Designing an antibody Fv against acyl carrier protein

This site on a betaproteobacterial acyl carrier protein poses a mixed chemical problem: oily side chains lie beside acidic ones. A binder has to cover the nonpolar surface without stranding charged groups away from water or a partner. All structures and binding effects here are predicted by computer, not measured.

Target sequence: MDILTVIRDFLHDRLEIDPATIQPETTLAELQIDSLMLVELIFECEDKFHVTFERDTPAPKNIGELVVIVEEFIAESKKTEQT

Starting design: VH: EVQLVESGGGLVQPDGSLRLSCAVSGYSISGSRRWNWIRQAPGKGLEWVASVLSKSNIKYNPSVKGRITISRDDSKNTFYLQMNSLRAEDTAVYYCARDMEFPPGGAFDVWGQGTLVTVSS VL: DIQLTQSPSSLSASVGDRVTITCRASQSLLMYDVLLLNWYQQKPGKAPKLLIYAASYLQSGVPSRFSGSGSGTDFTLTISSLQPEDFATYYCQQGYTPPYTFGQGTKVEIK

The two are predicted to dock like this:
Amino acid sequence: MDILTVIRDFLHDRLEIDPATIQPETTLAELQIDSLMLVELIFECEDKFHVTFERDTPAPKNIGELVVIVEEFIAESKKTEQT
Amino acid sequence: EVQLVESGGGLVQPDGSLRLSCAVSGYSISGSRRWNWIRQAPGKGLEWVASVLSKSNIKYNPSVKGRITISRDDSKNTFYLQMNSLRAEDTAVYYCARDMEFPPGGAFDVWGQGTLVTVSS
Amino acid sequence: DIQLTQSPSSLSASVGDRVTITCRASQSLLMYDVLLLNWYQQKPGKAPKLLIYAASYLQSGVPSRFSGSGSGTDFTLTISSLQPEDFATYYCQQGYTPPYTFGQGTKVEIK
Repeated sequence: MDILTVIRDFLHDRLEIDPATIQPETTLAELQIDSLMLVELIFECEDKFHVTFERDTPAPKNIGELVVIVEEFIAESKKTEQT
Repeated sequence: EVQLVESGGGLVQPDGSLRLSCAVSGYSISGSRRWNWIRQAPGKGLEWVASVLSKSNIKYNPSVKGRITISRDDSKNTFYLQMNSLRAEDTAVYYCARDMEFPPGGAFDVWGQGTLVTVSS
Repeated sequence: DIQLTQSPSSLSASVGDRVTITCRASQSLLMYDVLLLNWYQQKPGKAPKLLIYAASYLQSGVPSRFSGSGSGTDFTLTISSLQPEDFATYYCQQGYTPPYTFGQGTKVEIK
């Protein structure tokens, strides 16, 4: 499943934002995403991609940064699975 | 109205096995929610045991890993806790609970009534 | 694992009293600006009932005399005017990271 698609679907479902307007450069501030919604989005990504984020991970400023963070934790999860 | 009802508790011998069921009504368990088991030993506090979102997204308390398996059957709108190699410390009331939708993960907004598991000597 | 320590372990109070229960976490429960600490009420023979989530948000249907506050590791549940139905055991619980853990509980008894 594509990471950007999961984020777009979540934002569409929760905030009724047109997925087509959500690009990597789109900021969380532009979308008016508060801290509680950001935590929900992070947990949604954890569930969809079967990863656990480091809880002290810096807040992403835009959608592209969030995608990079998710990619990094997916890669870490794959290292843990390889023994 | 969402309701969770546990069943399958009872008296069991050490090293025995038991399967608990949590029947869910008023909500489909196939939705995007985590389903949990939490236990409470007599006169003691609460301990989170396990959660399931999907067959590939299951989390266990390390204290029970290897002996306890959580699973779900969407066709019966029911999830389960299989307990093997039971020990005296597994004696508790077992609650099933649903994760709160917002924020997801870690808060439990709907609980069942509990079912008692007693592991005798 | 994150340890949660509640104080006091028990207390006696009268109807109308202001009651304060504290919970201390062994590490910060702050994720961004959100404090992932929850409070439950449990009466004998009953399942716990969620009161407060994310440290300070009141769950739907919970009376406004209940409130929560906190910072990274230190949290407080307050009952502004204790009612007869509030005599119960109260638990804090962290939703920050698995395994999710609970405080040992605080029993609120009639004086």

Binder residues carry H: for the heavy chain or L: for the light chain, and target residues have no prefix. Numbering is sequential along each chain. At the start, CDR-L1 covers the target's S35, L36, L38, V39, I42 and F43, while CDR-H3 meets L36, M37, E40 and F43. CDR-H1 and CDR-H2 reach D47. Each candidate is made from the running best and compared with it.

1. Q: What does L:Y32→N do in CDR-L1? A: Predicted affinity falls sharply. The tyrosine rests against L38 and A59, and with asparagine the complex cannot be modelled reliably. A small polar amide probably cannot replace the ring's broad surface.

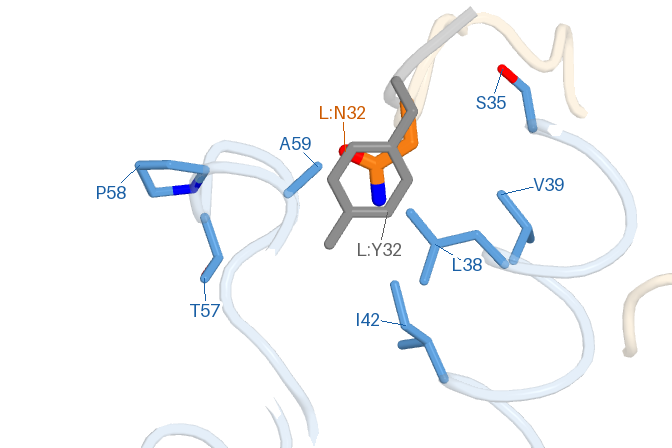
L:Y32→N near L38 and A59, with the old side chain gray, the new one orange and target residues blue. Each close-up shows one of several predicted models, with close polar atoms joined by dashes; the discussion ignores those that don't recur across predictions.

2. Q: How does L:M31→F fare in the same loop? A: Predicted binding is about unchanged. Phenylalanine meets V39, I42, F43 and R55, just as methionine does. This largely oily patch seems to accept either nonpolar side chain, and methionine stays.

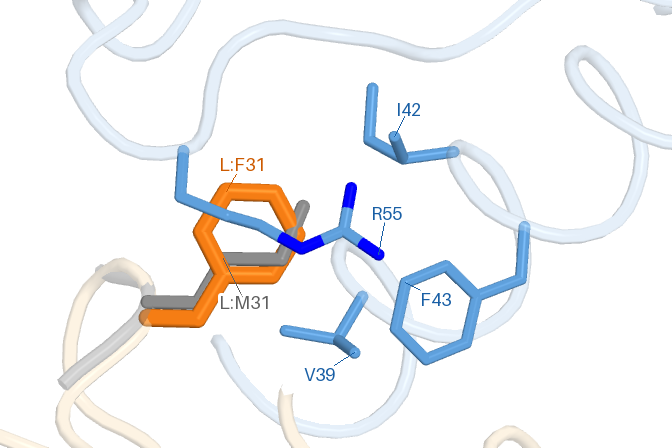
L:M31→F beside V39, I42, F43 and R55.

3. Q: What follows from H:P104→L in CDR-H3 with L:V34→L in CDR-L1? A: The candidate is predicted to bind more weakly. H:L104 trades proline's E40 contact for L36 and V39 while keeping F43, and L:L34 retains valine's partners. L:Y32 gains V39, but H:F102 and L:Y57 lose L36. The leucines may crowd their neighbours, though neither can be blamed alone.

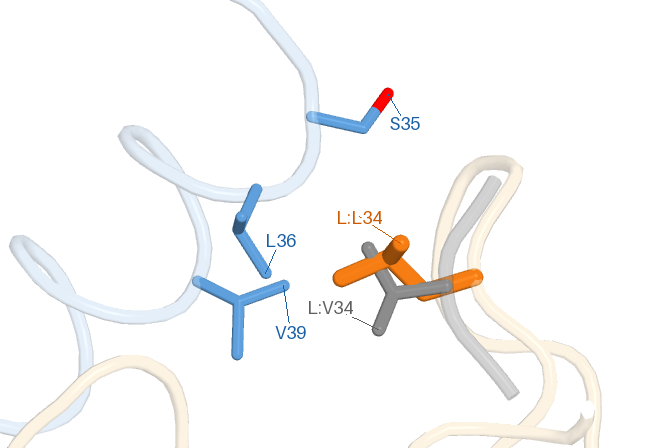
L:V34→L beside S35, L36 and V39.

4. Q: What happens with L:M31→P and L:V34→Y together? A: The modelled interaction gets much weaker, and no dependable binding arrangement emerges. Both original residues touch V39. Proline may distort the loop, or tyrosine may be too bulky for valine's place.

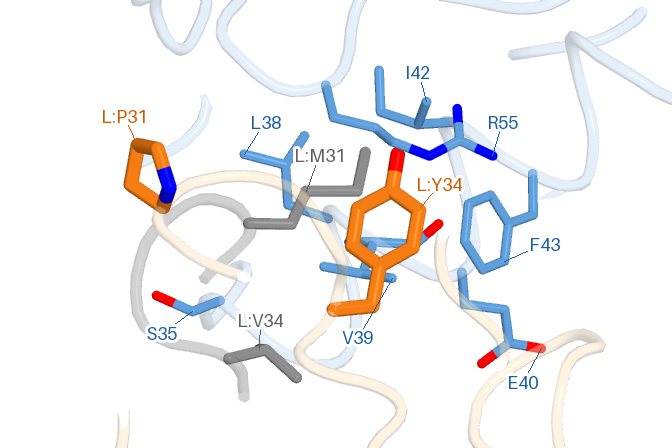
L:M31→P and L:V34→Y, laid onto the earlier design's pose near S35, V39 and F43.

5. Q: How does L:Y32→G compare? A: It is predicted to bind far worse, with its placement on the target uncertain. Glycine leaves no side chain to cover L38 and A59 and may loosen the loop. Together with the asparagine result, this suggests that the ring is an anchor.

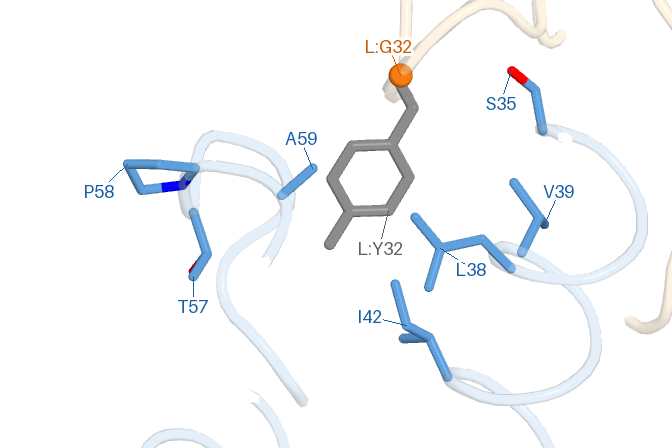
L:Y32→G near L38, I42 and A59.

6. Q: What comes of H:P104→F with L:V34→M? A: Predicted affinity drops steeply. Proline originally lies against E40 and F43, and valine against S35, L36 and V39, but the new contacts cannot be read reliably. Extra bulk at either position could be responsible.

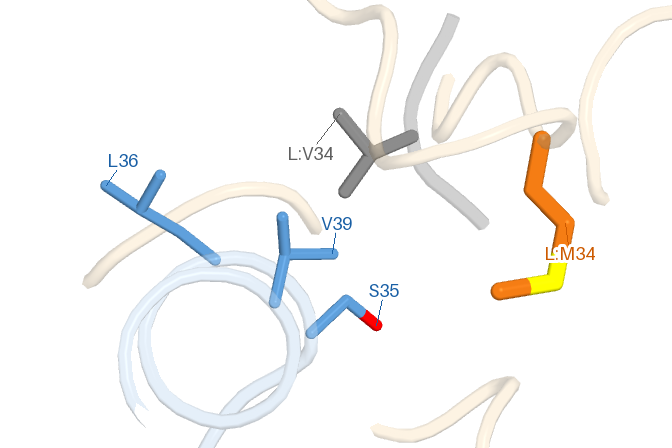
L:V34→M beside S35, L36 and V39.

7. Q: What is the effect of H:R34→N in CDR-H1 with H:P103→M in CDR-H3? A: The modelled interaction stays about as strong. The arginine's salt bridge to D47 disappears, methionine only grazes L36, E40 and F43 where proline sits against L36, and H:F102 loses L36. The contacts do not explain why this costs so little, and neither swap is kept.

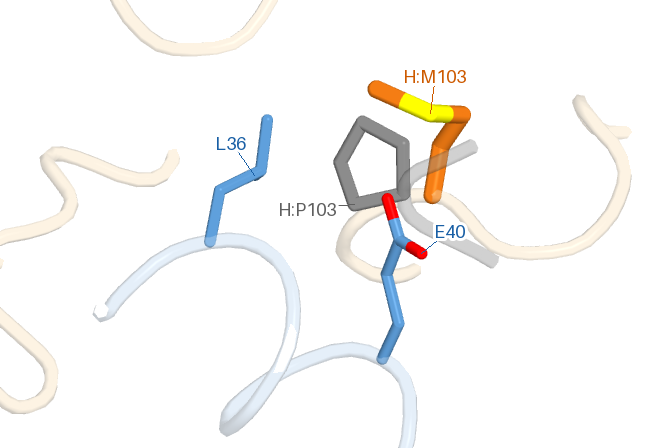
H:P103→M near L36 and E40.

8. Q: Where does L:M31→Y lead? A: The candidate is predicted to bind worse, and its position on the target is unsettled. Since phenylalanine is tolerated here, the ring alone is an unlikely cause. The added hydroxyl may fit poorly among V39, I42 and F43.

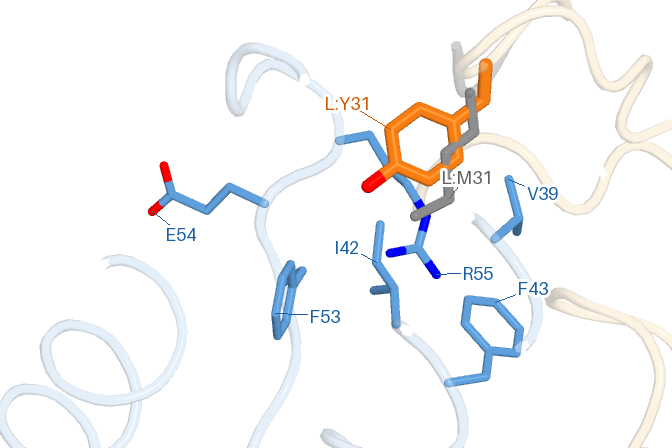
L:M31→Y near V39, I42, F43 and R55.

9. Q: What does H:P104→K do by itself? A: Predicted affinity rises, making this the running best. Proline touches E40 and F43, whereas lysine lies along F43 and forms salt bridges with E44 and D47. Its hydrocarbon stem and positive tip appear well matched to a ring bordered by acids. Elsewhere, H:E101 pairs with R14 and L:L36 reaches F43.

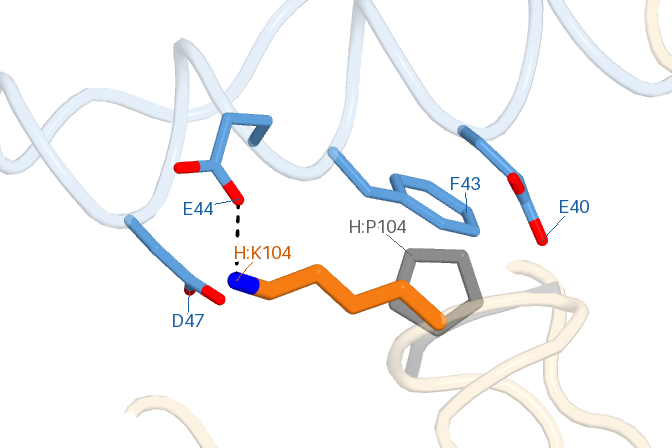
H:P104→K among E40, F43, E44 and D47.

10. Q: How does L:V34→L fare alone? A: The modelled interaction gets weaker. Leucine keeps L36 and V39 but loses valine's contact with S35. The compact valine probably fits this stretch of helix more closely, which may also account for part of candidate 3's result.

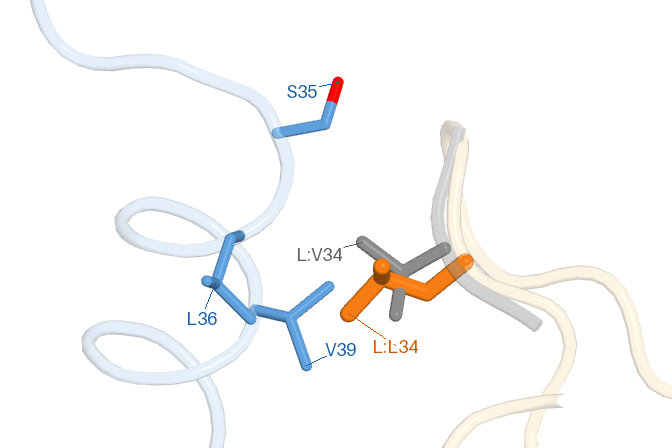
L:V34→L next to S35, L36 and V39.

11. Q: What results from L:Y32→P with L:D33→E? A: This pair is predicted to bind much more weakly and yields no trustworthy complex. In the running best, tyrosine covers L38 and A59 and hydrogen-bonds to the T57 backbone, while aspartate hydrogen-bonds to S35. Earlier swaps make the lost ring the likelier cause, but glutamate may contribute.

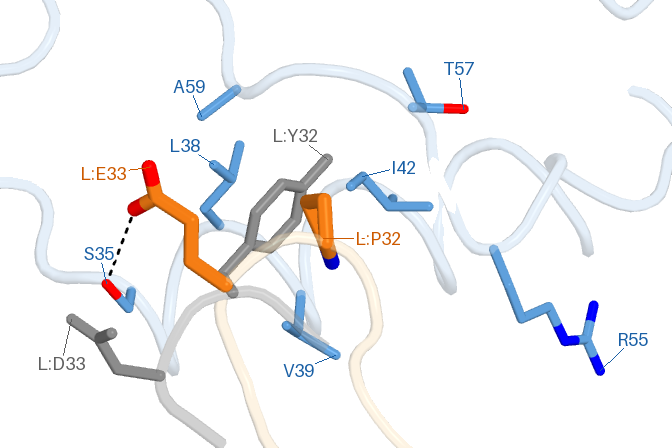
L:Y32→P and L:D33→E near S35, L38, T57 and A59.

12. Q: What happens with H:F102→E and H:G106→R in CDR-H3? A: The candidate is predicted to bind far more tightly and becomes the running best. Position 102 gives up L36 and E40 for a salt bridge with R14. Where glycine has no lasting contact, arginine lies against F43 and pairs with E46 and D47. L:Y32 also gains P60 and a hydrogen bond to T57.

Charge matching plausibly outweighs the costs: H:E101 nears the like-charged E44, L:M31 loses I42 and R55, and H:S56 loses its bond to H50. The credit cannot be divided between the swaps.

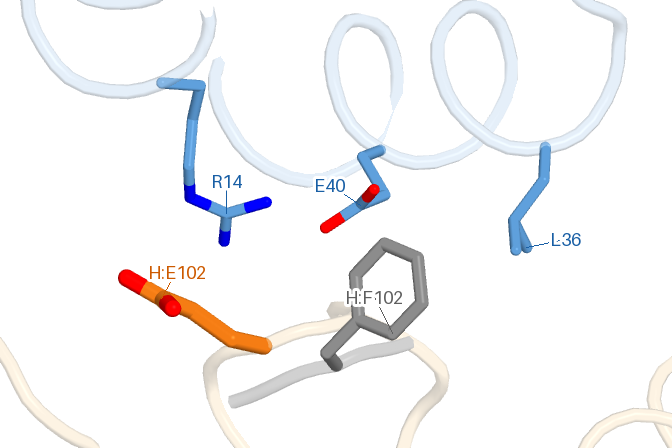
H:F102→E near R14, L36 and E40.

13. Q: What does the neighbouring H:G105→L do? A: The modelled interaction gets stronger, and the swap joins the running best. Glycine only brushes F43, while leucine nestles against L36 and F43, probably burying more oily surface. L:M31 regains I42, and H:S56 bonds to H50 again. H:E102 loses R14, so that salt bridge seems dispensable here.

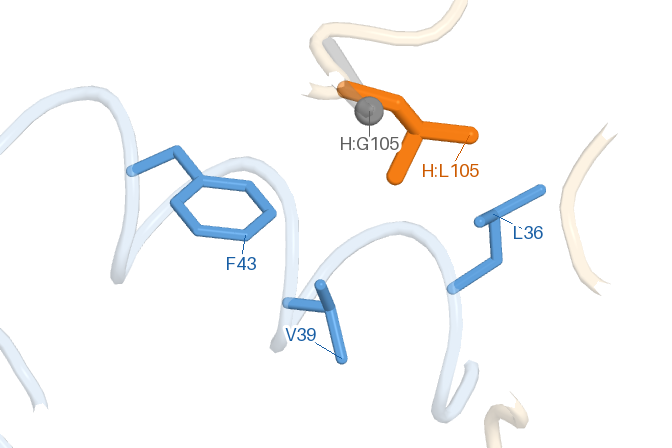
H:G105→L beside L36, V39 and F43.

14. Q: How does L:Y96→F fare in CDR-L3? A: Predicted affinity holds roughly level. Tyrosine by now only skims F43 and the F53–D56 loop, while phenylalanine settles against E54 and R55, and L:Y32 leans on T57. The hydroxyl appears to matter little, and the swap is not kept.

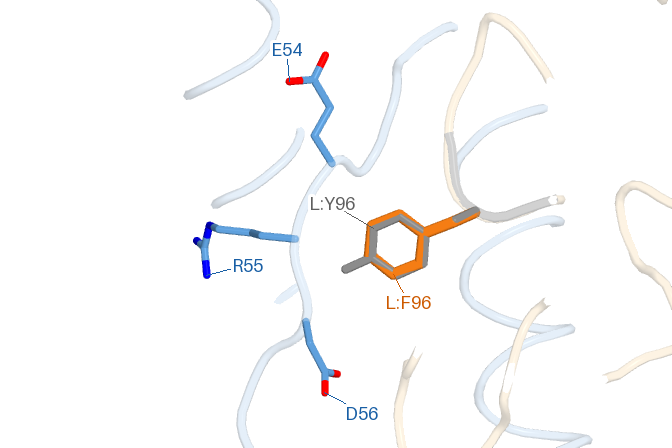
L:Y96→F near E54, R55 and D56.

15. Q: What follows from H:S56→A in CDR-H2? A: Predicted binding hardly moves, so serine stays. Its backbone hydrogen bond with H50 vanishes, and alanine makes no lasting contact. That bond probably contributes little.

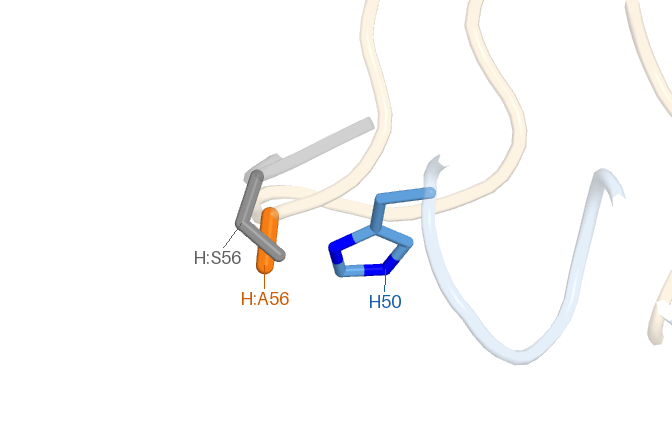
H:S56→A beside H50.

16. Q: What is the effect of L:D33→Y? A: The candidate is predicted to bind about as well and is not adopted. Aspartate's hydrogen bond to S35 gives way to a glancing touch, and the H:S56 bond to H50 also goes. Position 33 seems much more forgiving than position 32.

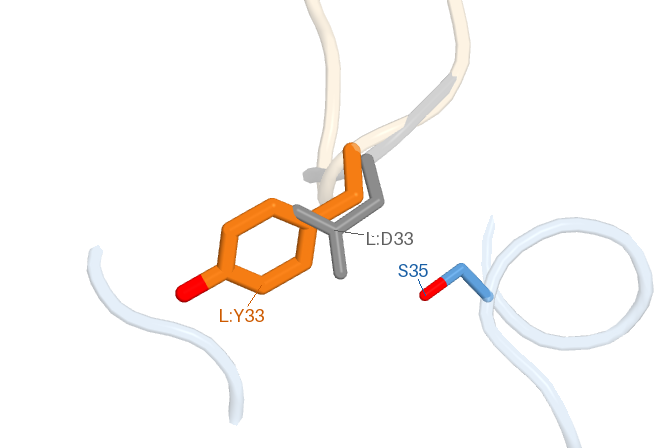
L:D33→Y beside S35.

17. Q: How does H:N57→S compare in CDR-H2? A: The modelled interaction is essentially unchanged, and asparagine remains. Serine still touches H50 but lacks the hydrogen bond to the D47 backbone, and H:S56 loses its bond too. Closer contact between H:R34 and D47 may compensate.

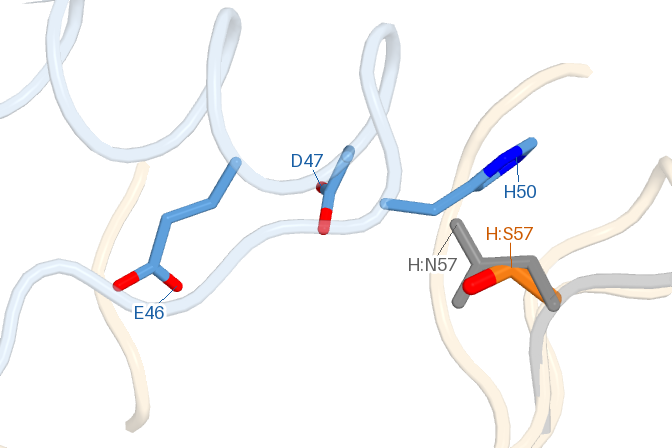
H:N57→S near E46, D47 and H50.

18. Q: What comes of H:S56→V with H:N57→R? A: Predicted affinity stays about the same, and neither swap is kept. Valine only skims H50, without serine's bond. Arginine retains asparagine's contacts and adds a hydrogen bond to the K48 backbone, while H:R106 bonds to the F43 backbone and H:R34 presses against D47. The new bonds may do little more than replace bonds to water.

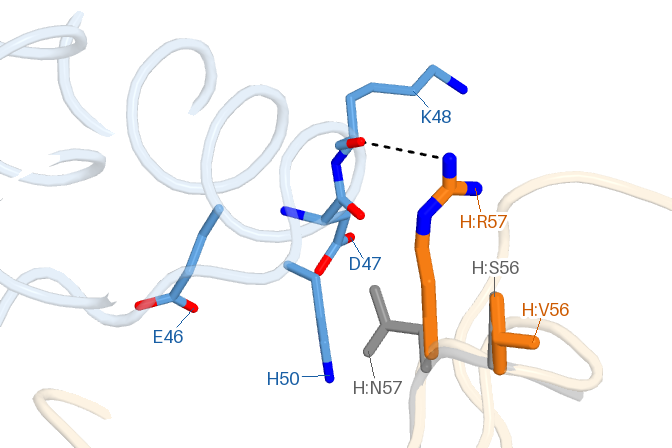
H:S56→V and H:N57→R near D47, K48 and H50.

The best design overall is candidate 13, which carries H:F102→E, H:P104→K, H:G105→L and H:G106→R, all in CDR-H3. Its interface is modelled with confidence, and it is predicted to bind far better than the start.

Final design: VH: EVQLVESGGGLVQPDGSLRLSCAVSGYSISGSRRWNWIRQAPGKGLEWVASVLSKSNIKYNPSVKGRITISRDDSKNTFYLQMNSLRAEDTAVYYCARDMEEPKLRAFDVWGQGTLVTVSS VL: DIQLTQSPSSLSASVGDRVTITCRASQSLLMYDVLLLNWYQQKPGKAPKLLIYAASYLQSGVPSRFSGSGSGTDFTLTISSLQPEDFATYYCQQGYTPPYTFGQGTKVEIK

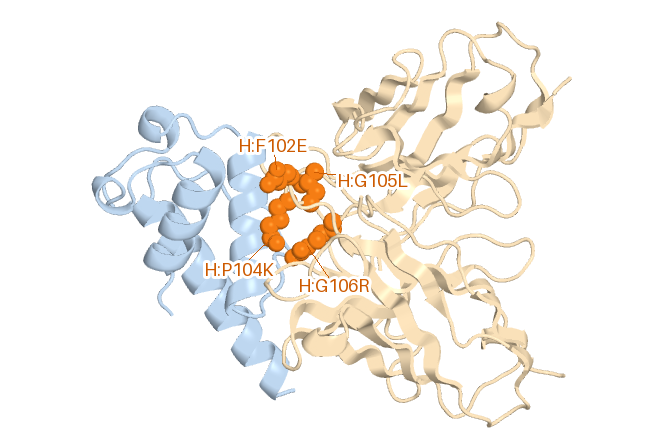
The whole final complex, with the target pale blue, the binder pale orange and the side chains that differ from the start as orange spheres.

The predictions favor a binder that covers the target's oily patch and pairs with the acids beside it. In CDR-H3, that means long, positive side chains at H:104 and H:106, crossing F43 to reach E44, E46 and D47, with leucine at H:105 against L36 and F43. Glutamate at H:102 is retained, but its own value is unproven.

In CDR-L1, they favor tyrosine at L:32 over L38 and the T57–P60 loop, methionine or phenylalanine at L:31 against V39, I42 and F43, and compact valine at L:34. The swaps tried at L:33, L:96, H:56 and H:57 make little predicted difference. The changes to avoid are removing the L:32 ring, placing tyrosine at L:31 and enlarging L:34.